A tryptophan on a β-strand is the most distinctive residue of this site on the target, a YopX protein domain-containing protein from Bacteroidota. Beside it sits a phenylalanine, and the strands of the site also carry a cluster of acidic side chains. The binder is an antibody Fv.

Target sequence: MIPFKEIKIGDFIMANNDGDIRQGEVTDINGDEKQICVDTGQEFWYELNQLSAIPLTEEQLLKLKFTKEQHEDGSVKYKKDSFRILIHSKDEFSNFEIWYRDEKRHITQPIGVHNLQNHFHDMTKVYLNEAISN

Starting design: VH: EVQLVQSGAEVKKPGSSVKVSCKASGGSFRDSTISWVRQAPGQGLEWMGGIIPIYGTTNYAQKFQGRVTITADESTSTAYMELSSLRSEDTAVYYCARGPGGSPGSYLDSWGQGTLVTVSS VL: NFMLTQPHSVSESPGKTVTISCTRSSGDIGRSFVYWYQQRPGSAPTTVIYRNYRRPSGVPDRFSGSIDSSSNSASLTISGLKTEDEADYYCQSLDRSIRQRVFGGGTKLTVL

A model of the two together, with the target as the first chain:
């Protein structure tokens, strides 16, 4: 279950509509009812227990228009403008670094796409928004 | 493809009411957001309110609270906007617009042709 | 409560690029969605950009949207300008504190 406070407008998450689980974009938040509006092709309001993270993977980074730079030591750098993600070993998204200019963050556990979007916005003030549902 | 067809132009006297209809076709009406937006002559767009039939909720702009009533009839896929206590300043083109349900802030993917309401003595 | 401010008019020659700004008076524009509508004379509005960057089906890719957090503004950019692009353009966002749609004042685009 994603903590309510982690969810921001524009985050990509999975929404479960009576067993039909689809990726969608958060379009609205109701703080009083702790409900989240998600567009999976149609907008509906969801309870937190119907929502789950999209695991962060190379496939997701490429869909978000990151470019890949493979290094000889086995590490991979993913780049979008001045924002960088360093994966120390191919496909190891459990212990890695992100940075933007002088600000660096060390990620020590697997995260969701929405977590990356929130880091990206916090660090760059630019909204990371490439439609995954395409 | 969603299409919205509105009722025809009306001429009204001050103090009366007008009810404009908006019939939707080509999509799920119950799951839609239907918003009403007006445009006075030579002016910009002004949001009046909307309805989300699946949740049974309406939302009105504060400026129109108490004068506007927005309803929907799912059996005919038709939304209605009624504006009461009309004044000359209410002379405008009234548009309905539809979005993919869920949120009063959802984008509007279809617009009706507009209904001119003229308020004159 | 916020306002969206647009220039009253902009003009540019066919084939060139024009940018229409939309500045939010308070609150972070990057934490909400911006929508853009085109209204040709005598016609209903149509949506040309939704959720900051996206184009509805049928809208040419020469229309694009952007967000600039440093100036707290959104922009609509039209490249390869054509005479049929002459219209009024409105930005819109949601005021989440009162849950109401806020439109900008509109920009008249003239193609010379």

Every structure and binding effect here is computed, and none is measured. Binder residues carry the prefix H: for the heavy chain or L: for the light chain, and unprefixed residues belong to the target. Numbering runs sequentially along each chain and follows no antibody scheme.

At the start, the heavy chain covers the strand from Gln42 to Trp45, while light-chain arginines form salt bridges with Glu25, Asp28 and Asp39. Each round makes one replacement in the parent, the best design so far.

## Round 1: H:Gly102 to Gln

With H:Gly102 changed to Gln, the binder is predicted to underperform the parent. This CDR-H3 glycine hydrogen-bonds to Trp45 through its backbone. The variant has no reliable pose, so we cannot tell what becomes of that bond or where the new amide goes. The glycine stays.

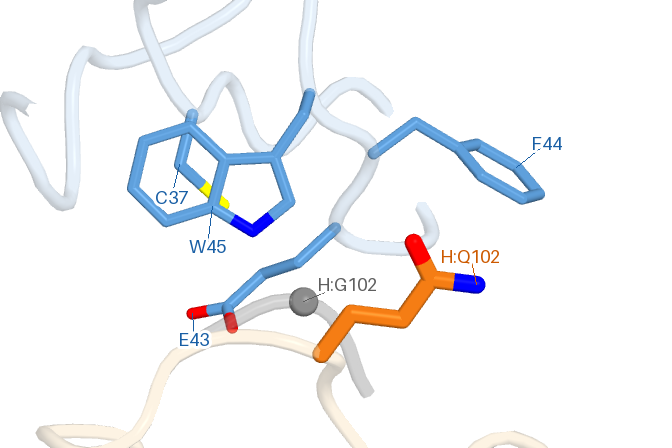
H:Gly102 to Gln, with the old residue in gray, the new side chain in orange, and target residues Cys37, Glu43, Phe44 and Trp45 in blue. Dashes in these pictures mark polar contacts in a single prediction; a bond that most other predictions lack is treated as absent in the text.

## Round 2: H:Tyr55 to His

Once H:Tyr55 becomes His, the binder is expected to grip the target more loosely than the parent does. The tyrosine, in CDR-H2, lies against Trp45 and hydrogen-bonds to its backbone. A smaller, more polar ring may do both jobs less well, although the variant cannot be placed well enough to check. The parent is unchanged.

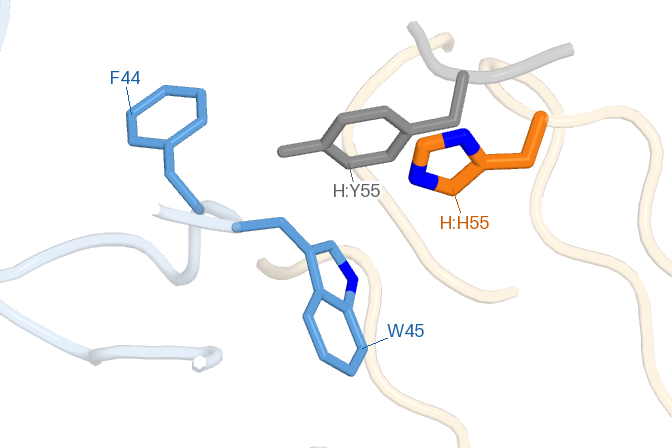
H:Tyr55 to His, beside target residues Phe44 and Trp45.

## Round 3: L:Tyr53 to His

L:Tyr53 to His gives a computed gain in affinity. In the parent, this CDR-L2 tyrosine rests on Asn129 and hydrogen-bonds to the backbone of Tyr127. Histidine keeps the Asn129 contact and bonds to the backbone of that same helical residue instead, which suggests that the shorter ring finds a convenient partner close by. This variant becomes the parent.

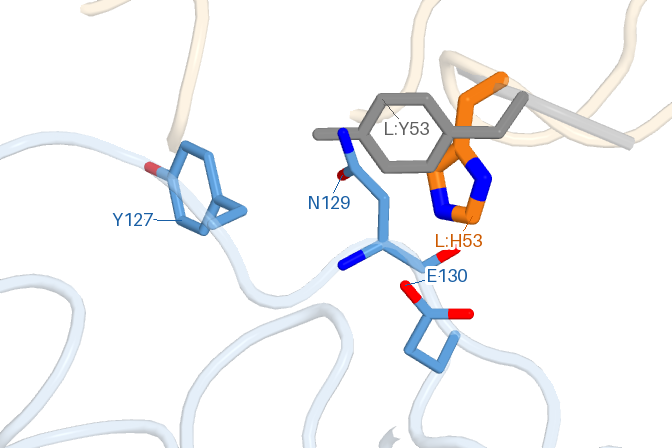
L:Tyr53 to His, with target residues Tyr127, Asn129 and Glu130.

## Round 4: H:Gly102 to Gln

Modelled on the new parent, H:Gly102 to Gln appears to leave the binder far worse at binding. The glycine still makes its backbone bond to Trp45, and the glutamine variant again gives no trustworthy arrangement to inspect. Histidine in the light chain evidently does not rescue this replacement, and it is dropped.

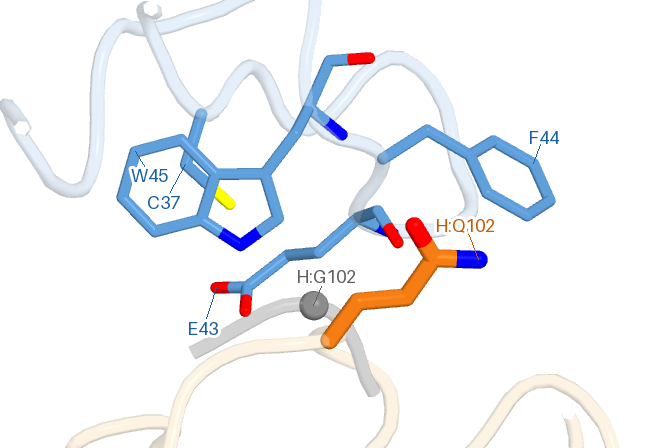
H:Gly102 to Gln laid onto the earlier design's pose, near target residues Cys37, Glu43, Phe44 and Trp45.

## Round 5: H:Gly101 to Lys

For H:Gly101 to Lys, predicted affinity falls far below the parent's. This CDR-H3 glycine only grazes Glu43. Lysine might seem a natural partner for that acid, but the variant settles into no dependable pose. Perhaps the loop needs the small size or backbone freedom of glycine, which is retained.

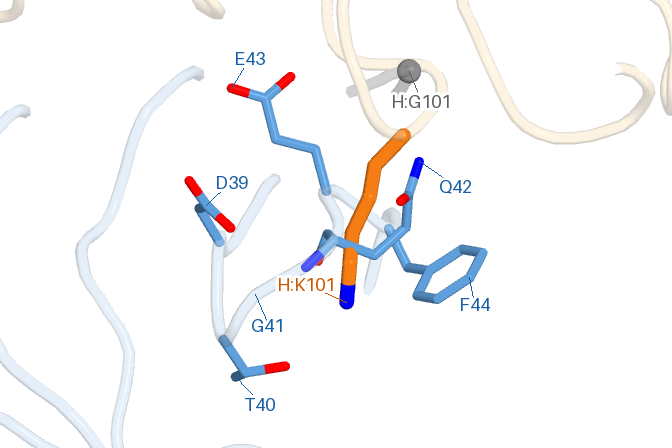
H:Gly101 to Lys laid onto the earlier design's pose, along target residues Asp39 to Phe44.

## Round 6: L:Arg31 to Asp

With L:Arg31 changed to Asp, the design is predicted to rank far above the parent as a binder. The arginine, in CDR-L1, holds a positive charge close to the target's Lys8. Aspartate merely brushes Ile9 and forms no salt bridge, so relief of repulsion is the likeliest explanation. Across the interface, the backbone of H:Gly102 also gains a hydrogen bond to Glu43. The aspartate is carried forward.

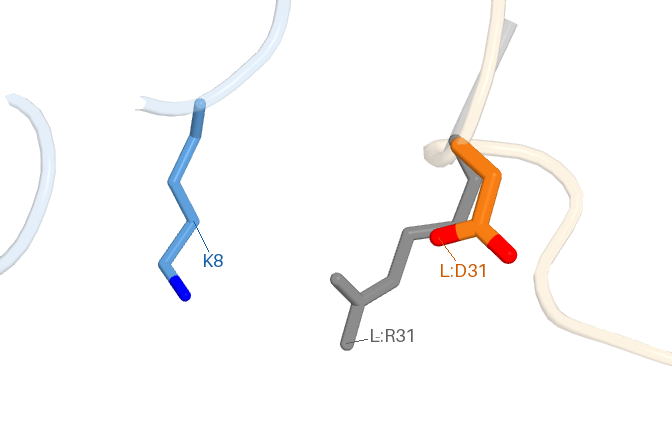
L:Arg31 to Asp, with target residue Lys8.

## Round 7: H:Gly101 to Pro

Assessed with H:Gly101 to Pro, the modelled binder underperforms the parent by a wide margin. Glycine lightly touches Gln42 and Glu43, and proline keeps only the faint Glu43 contact. The larger changes lie elsewhere: H:Tyr55 loses both its packing and its hydrogen bond with Trp45, and the backbone bond to Glu43 passes from H:Gly102 to H:Ser103. Proline's constrained ring probably reshapes the loop and shifts the heavy chain on the strand. The parent stands.

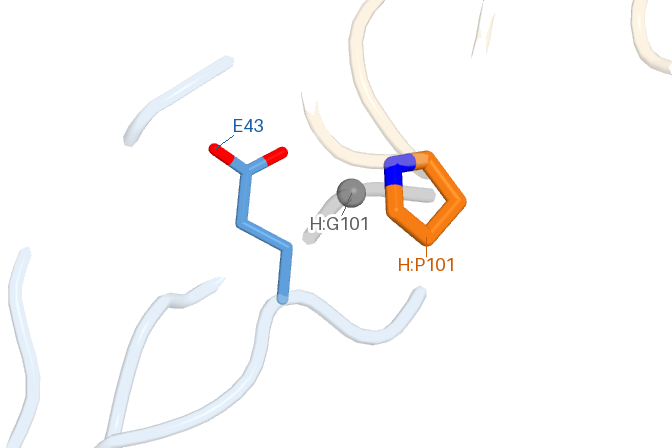
H:Gly101 to Pro, next to target residue Glu43.

## Round 8: L:Ser32 to Asp

Once L:Ser32 becomes Asp, the predicted grip is much looser than the parent's. The CDR-L1 serine just reaches Ile9, whereas aspartate makes no lasting contact. The backbone of L:Gly30 gains a hydrogen bond to Tyr127, but the bonds from H:Gly102 to Glu43 and from framework residue L:Ser69 to His121 disappear. A second carboxylate beside L:Asp31, with no partner to offset it, may disturb how the loop sits. Serine is kept.

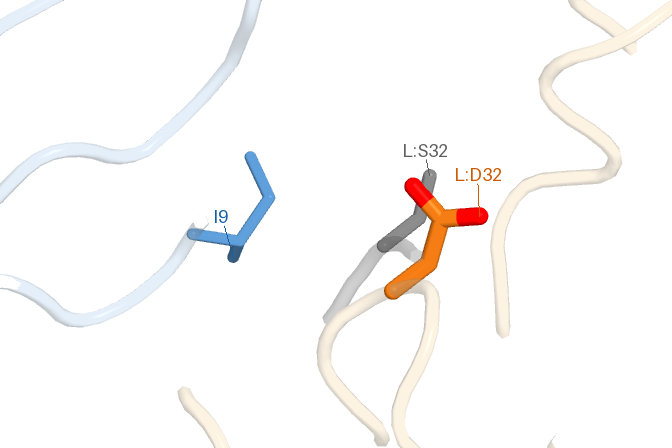
L:Ser32 to Asp, with target residue Ile9.

## Round 9: L:His53 to Tyr

L:His53 to Tyr, which restores the starting residue, brings a predicted gain in affinity. In the current parent the histidine rests against Glu130 and no longer bonds to Asn129, while the larger tyrosine ring contacts both residues. The preference is the reverse of round 3, possibly because L:Asp31 has since altered the fit, though the contacts do not settle this. Tyrosine goes into the new parent.

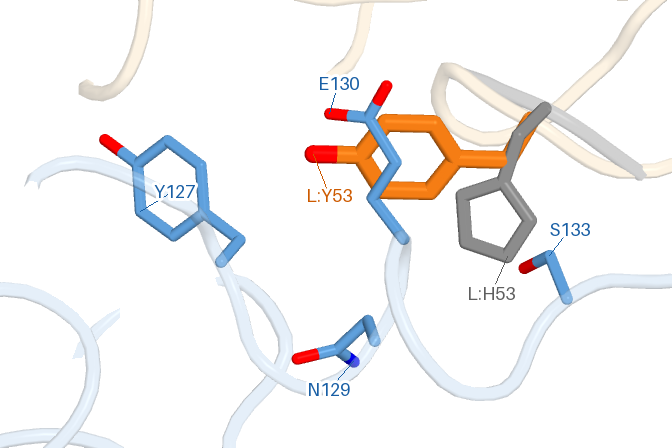
L:His53 to Tyr, among target residues Tyr127, Asn129, Glu130 and Ser133.

## Round 10: H:Gly102 to Leu

In the model, H:Gly102 to Leu appears to make the binder better at binding. The backbone bond to Trp45 survives and is joined by one to Glu43, and leucine now lies against Glu43 and Phe44. Covering the phenylalanine with a nonpolar side chain plausibly helps.

Other contacts move too. H:Tyr55 loses its hydrogen bond to Trp45 and L:Tyr53 leaves Asn129, while L:Arg54 meets Ser133 and the backbones of L:Tyr53 and L:Arg55 bond to Asn134. The leucine is carried forward.

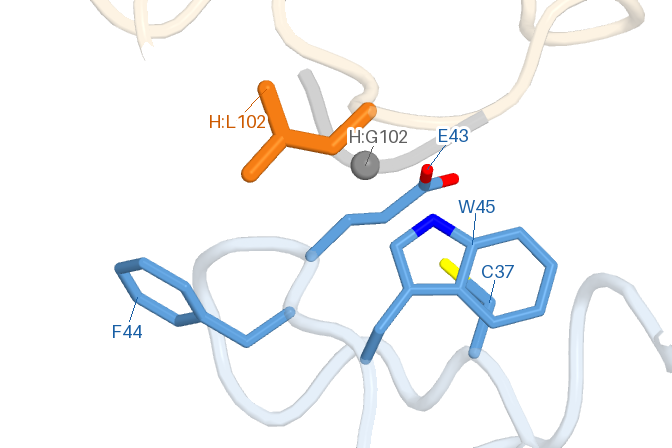
H:Gly102 to Leu, with target residues Cys37, Glu43, Phe44 and Trp45.

## Round 11: L:Arg54 to Gly

For L:Arg54 to Gly, computed affinity drops steeply relative to the parent. This CDR-L2 arginine forms a salt bridge with Glu25 and leans on Ser133. Glycine has no side chain for either role and may also loosen the loop. That remains an inference, since the variant's placement is uncertain. The arginine stays.

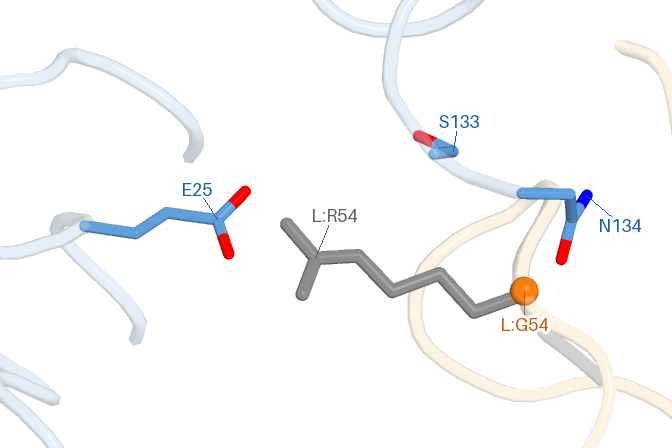
L:Arg54 to Gly laid onto the earlier design's pose, with target residues Glu25, Ser133 and Asn134.

## Round 12: H:Leu102 to Arg

With H:Leu102 changed to Arg, the binder is expected to rank about level with the parent. Arginine reproduces leucine's backbone bonds to Glu43 and Trp45 and its packing against Glu43 and Phe44, without adding a salt bridge. In the light chain, L:Tyr53 regains Asn129, while the backbone bonds to Asn134 and the contact of L:Arg54 with Ser133 are lost.

Arginine's aliphatic stem probably stands in for leucine. Bulk alone therefore cannot explain the glutamine results, which also came from earlier parents. Leucine remains in place.

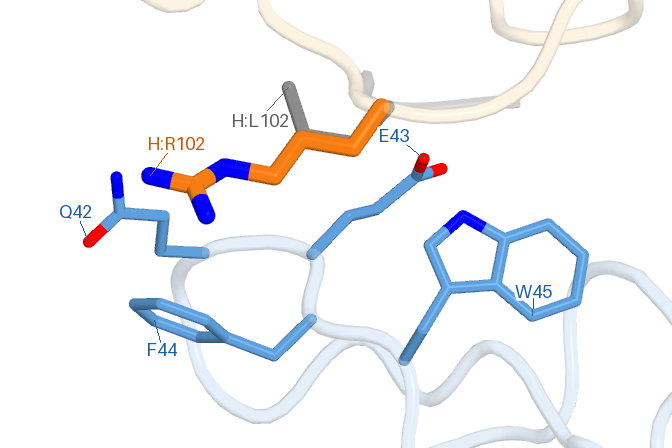
H:Leu102 to Arg, along target residues Gln42, Glu43, Phe44 and Trp45.

## Round 13: H:Tyr55 to Asp

With H:Tyr55 replaced by Asp, the binder underperforms the parent in the prediction. By now the tyrosine has no hydrogen bond to Trp45 but still sits against it, and aspartate finds no stable contact at all. L:Tyr53 picks up Asn129 again, evidently without compensating. Taken with round 2, this suggests that the large aromatic ring is useful in itself, and the parent keeps it.

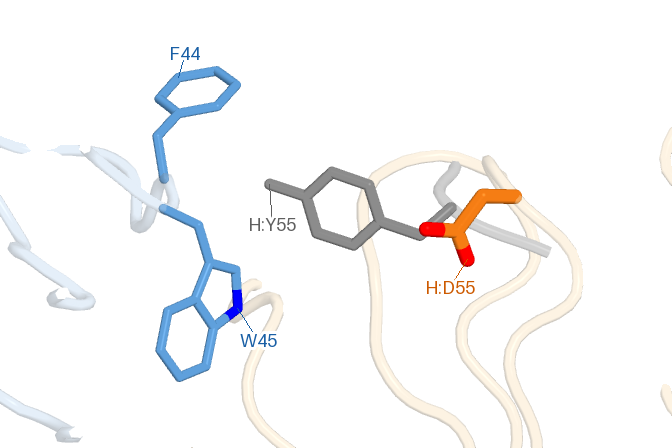
H:Tyr55 to Asp, with target residues Phe44 and Trp45.

## Round 14: L:Arg54 to His

Once L:Arg54 becomes His, the binder is predicted to hold the target far more loosely than the parent does. The Glu25 salt bridge is gone, and histidine only skims Ser133. The neighbouring L:Arg55 lets go of Asn134, and L:Tyr53 loses its backbone bond there while returning to Asn129. Histidine is shorter than arginine and mostly neutral, so, as with glycine, the missing reach and charge probably account for the loss. The replacement is dropped.

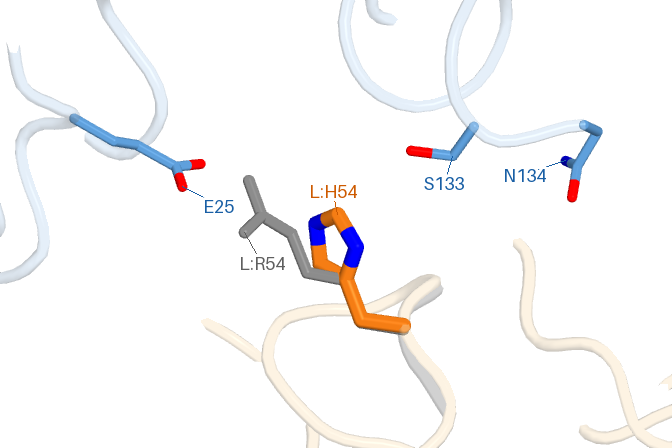
L:Arg54 to His, with target residues Glu25, Ser133 and Asn134.

## The final design

The best of the series is the round 10 variant, which differs from the start by L:Arg31 to Asp and H:Gly102 to Leu. It is predicted to bind far better than the starting design, and its interface is modelled with confidence.

Final design: VH: EVQLVQSGAEVKKPGSSVKVSCKASGGSFRDSTISWVRQAPGQGLEWMGGIIPIYGTTNYAQKFQGRVTITADESTSTAYMELSSLRSEDTAVYYCARGPGLSPGSYLDSWGQGTLVTVSS VL: NFMLTQPHSVSESPGKTVTISCTRSSGDIGDSFVYWYQQRPGSAPTTVIYRNYRRPSGVPDRFSGSIDSSSNSASLTISGLKTEDEADYYCQSLDRSIRQRVFGGGTKLTVL

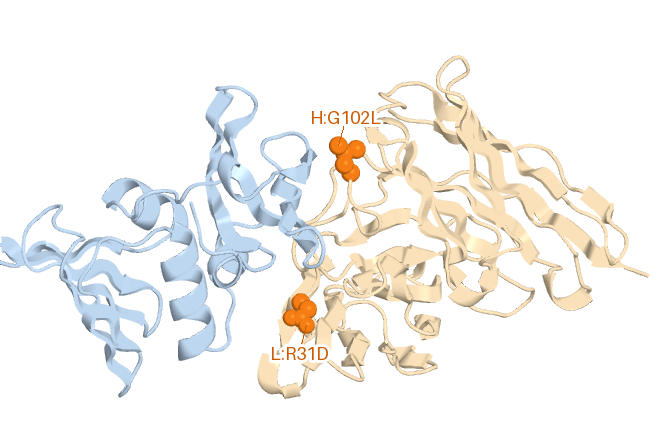
The whole final complex, with the target in pale blue, the binder in pale orange, and the side chains that differ from the start as orange spheres.

## What this target wants

Along the strand from Glu43 to Trp45, the predictions favor backbone hydrogen bonds supported by nonpolar packing. That means tyrosine at H:55 against Trp45, and leucine or, about equally, arginine at H:102 against Glu43 and Phe44. They favor keeping glycine at H:101, where both lysine and proline are costly, and they disfavor glutamine at H:102 in the parents tried.

Over the acidic patch, they favor a long, positive side chain at L:54 to reach Glu25. L:Arg51 and L:Arg99 also form salt bridges, H:Ser103 bonds to Asp28, and L:Phe33 covers the surface around Ile9 and Thr27, although no round tests these positions. At L:53, the choice between tyrosine and histidine seems to depend on the rest of the design.

The preference for positive charge is local. Near Lys8 the predictions favor aspartate over arginine at L:31, yet one residue along, at L:32, they favor keeping the small, neutral serine and avoiding a further acid.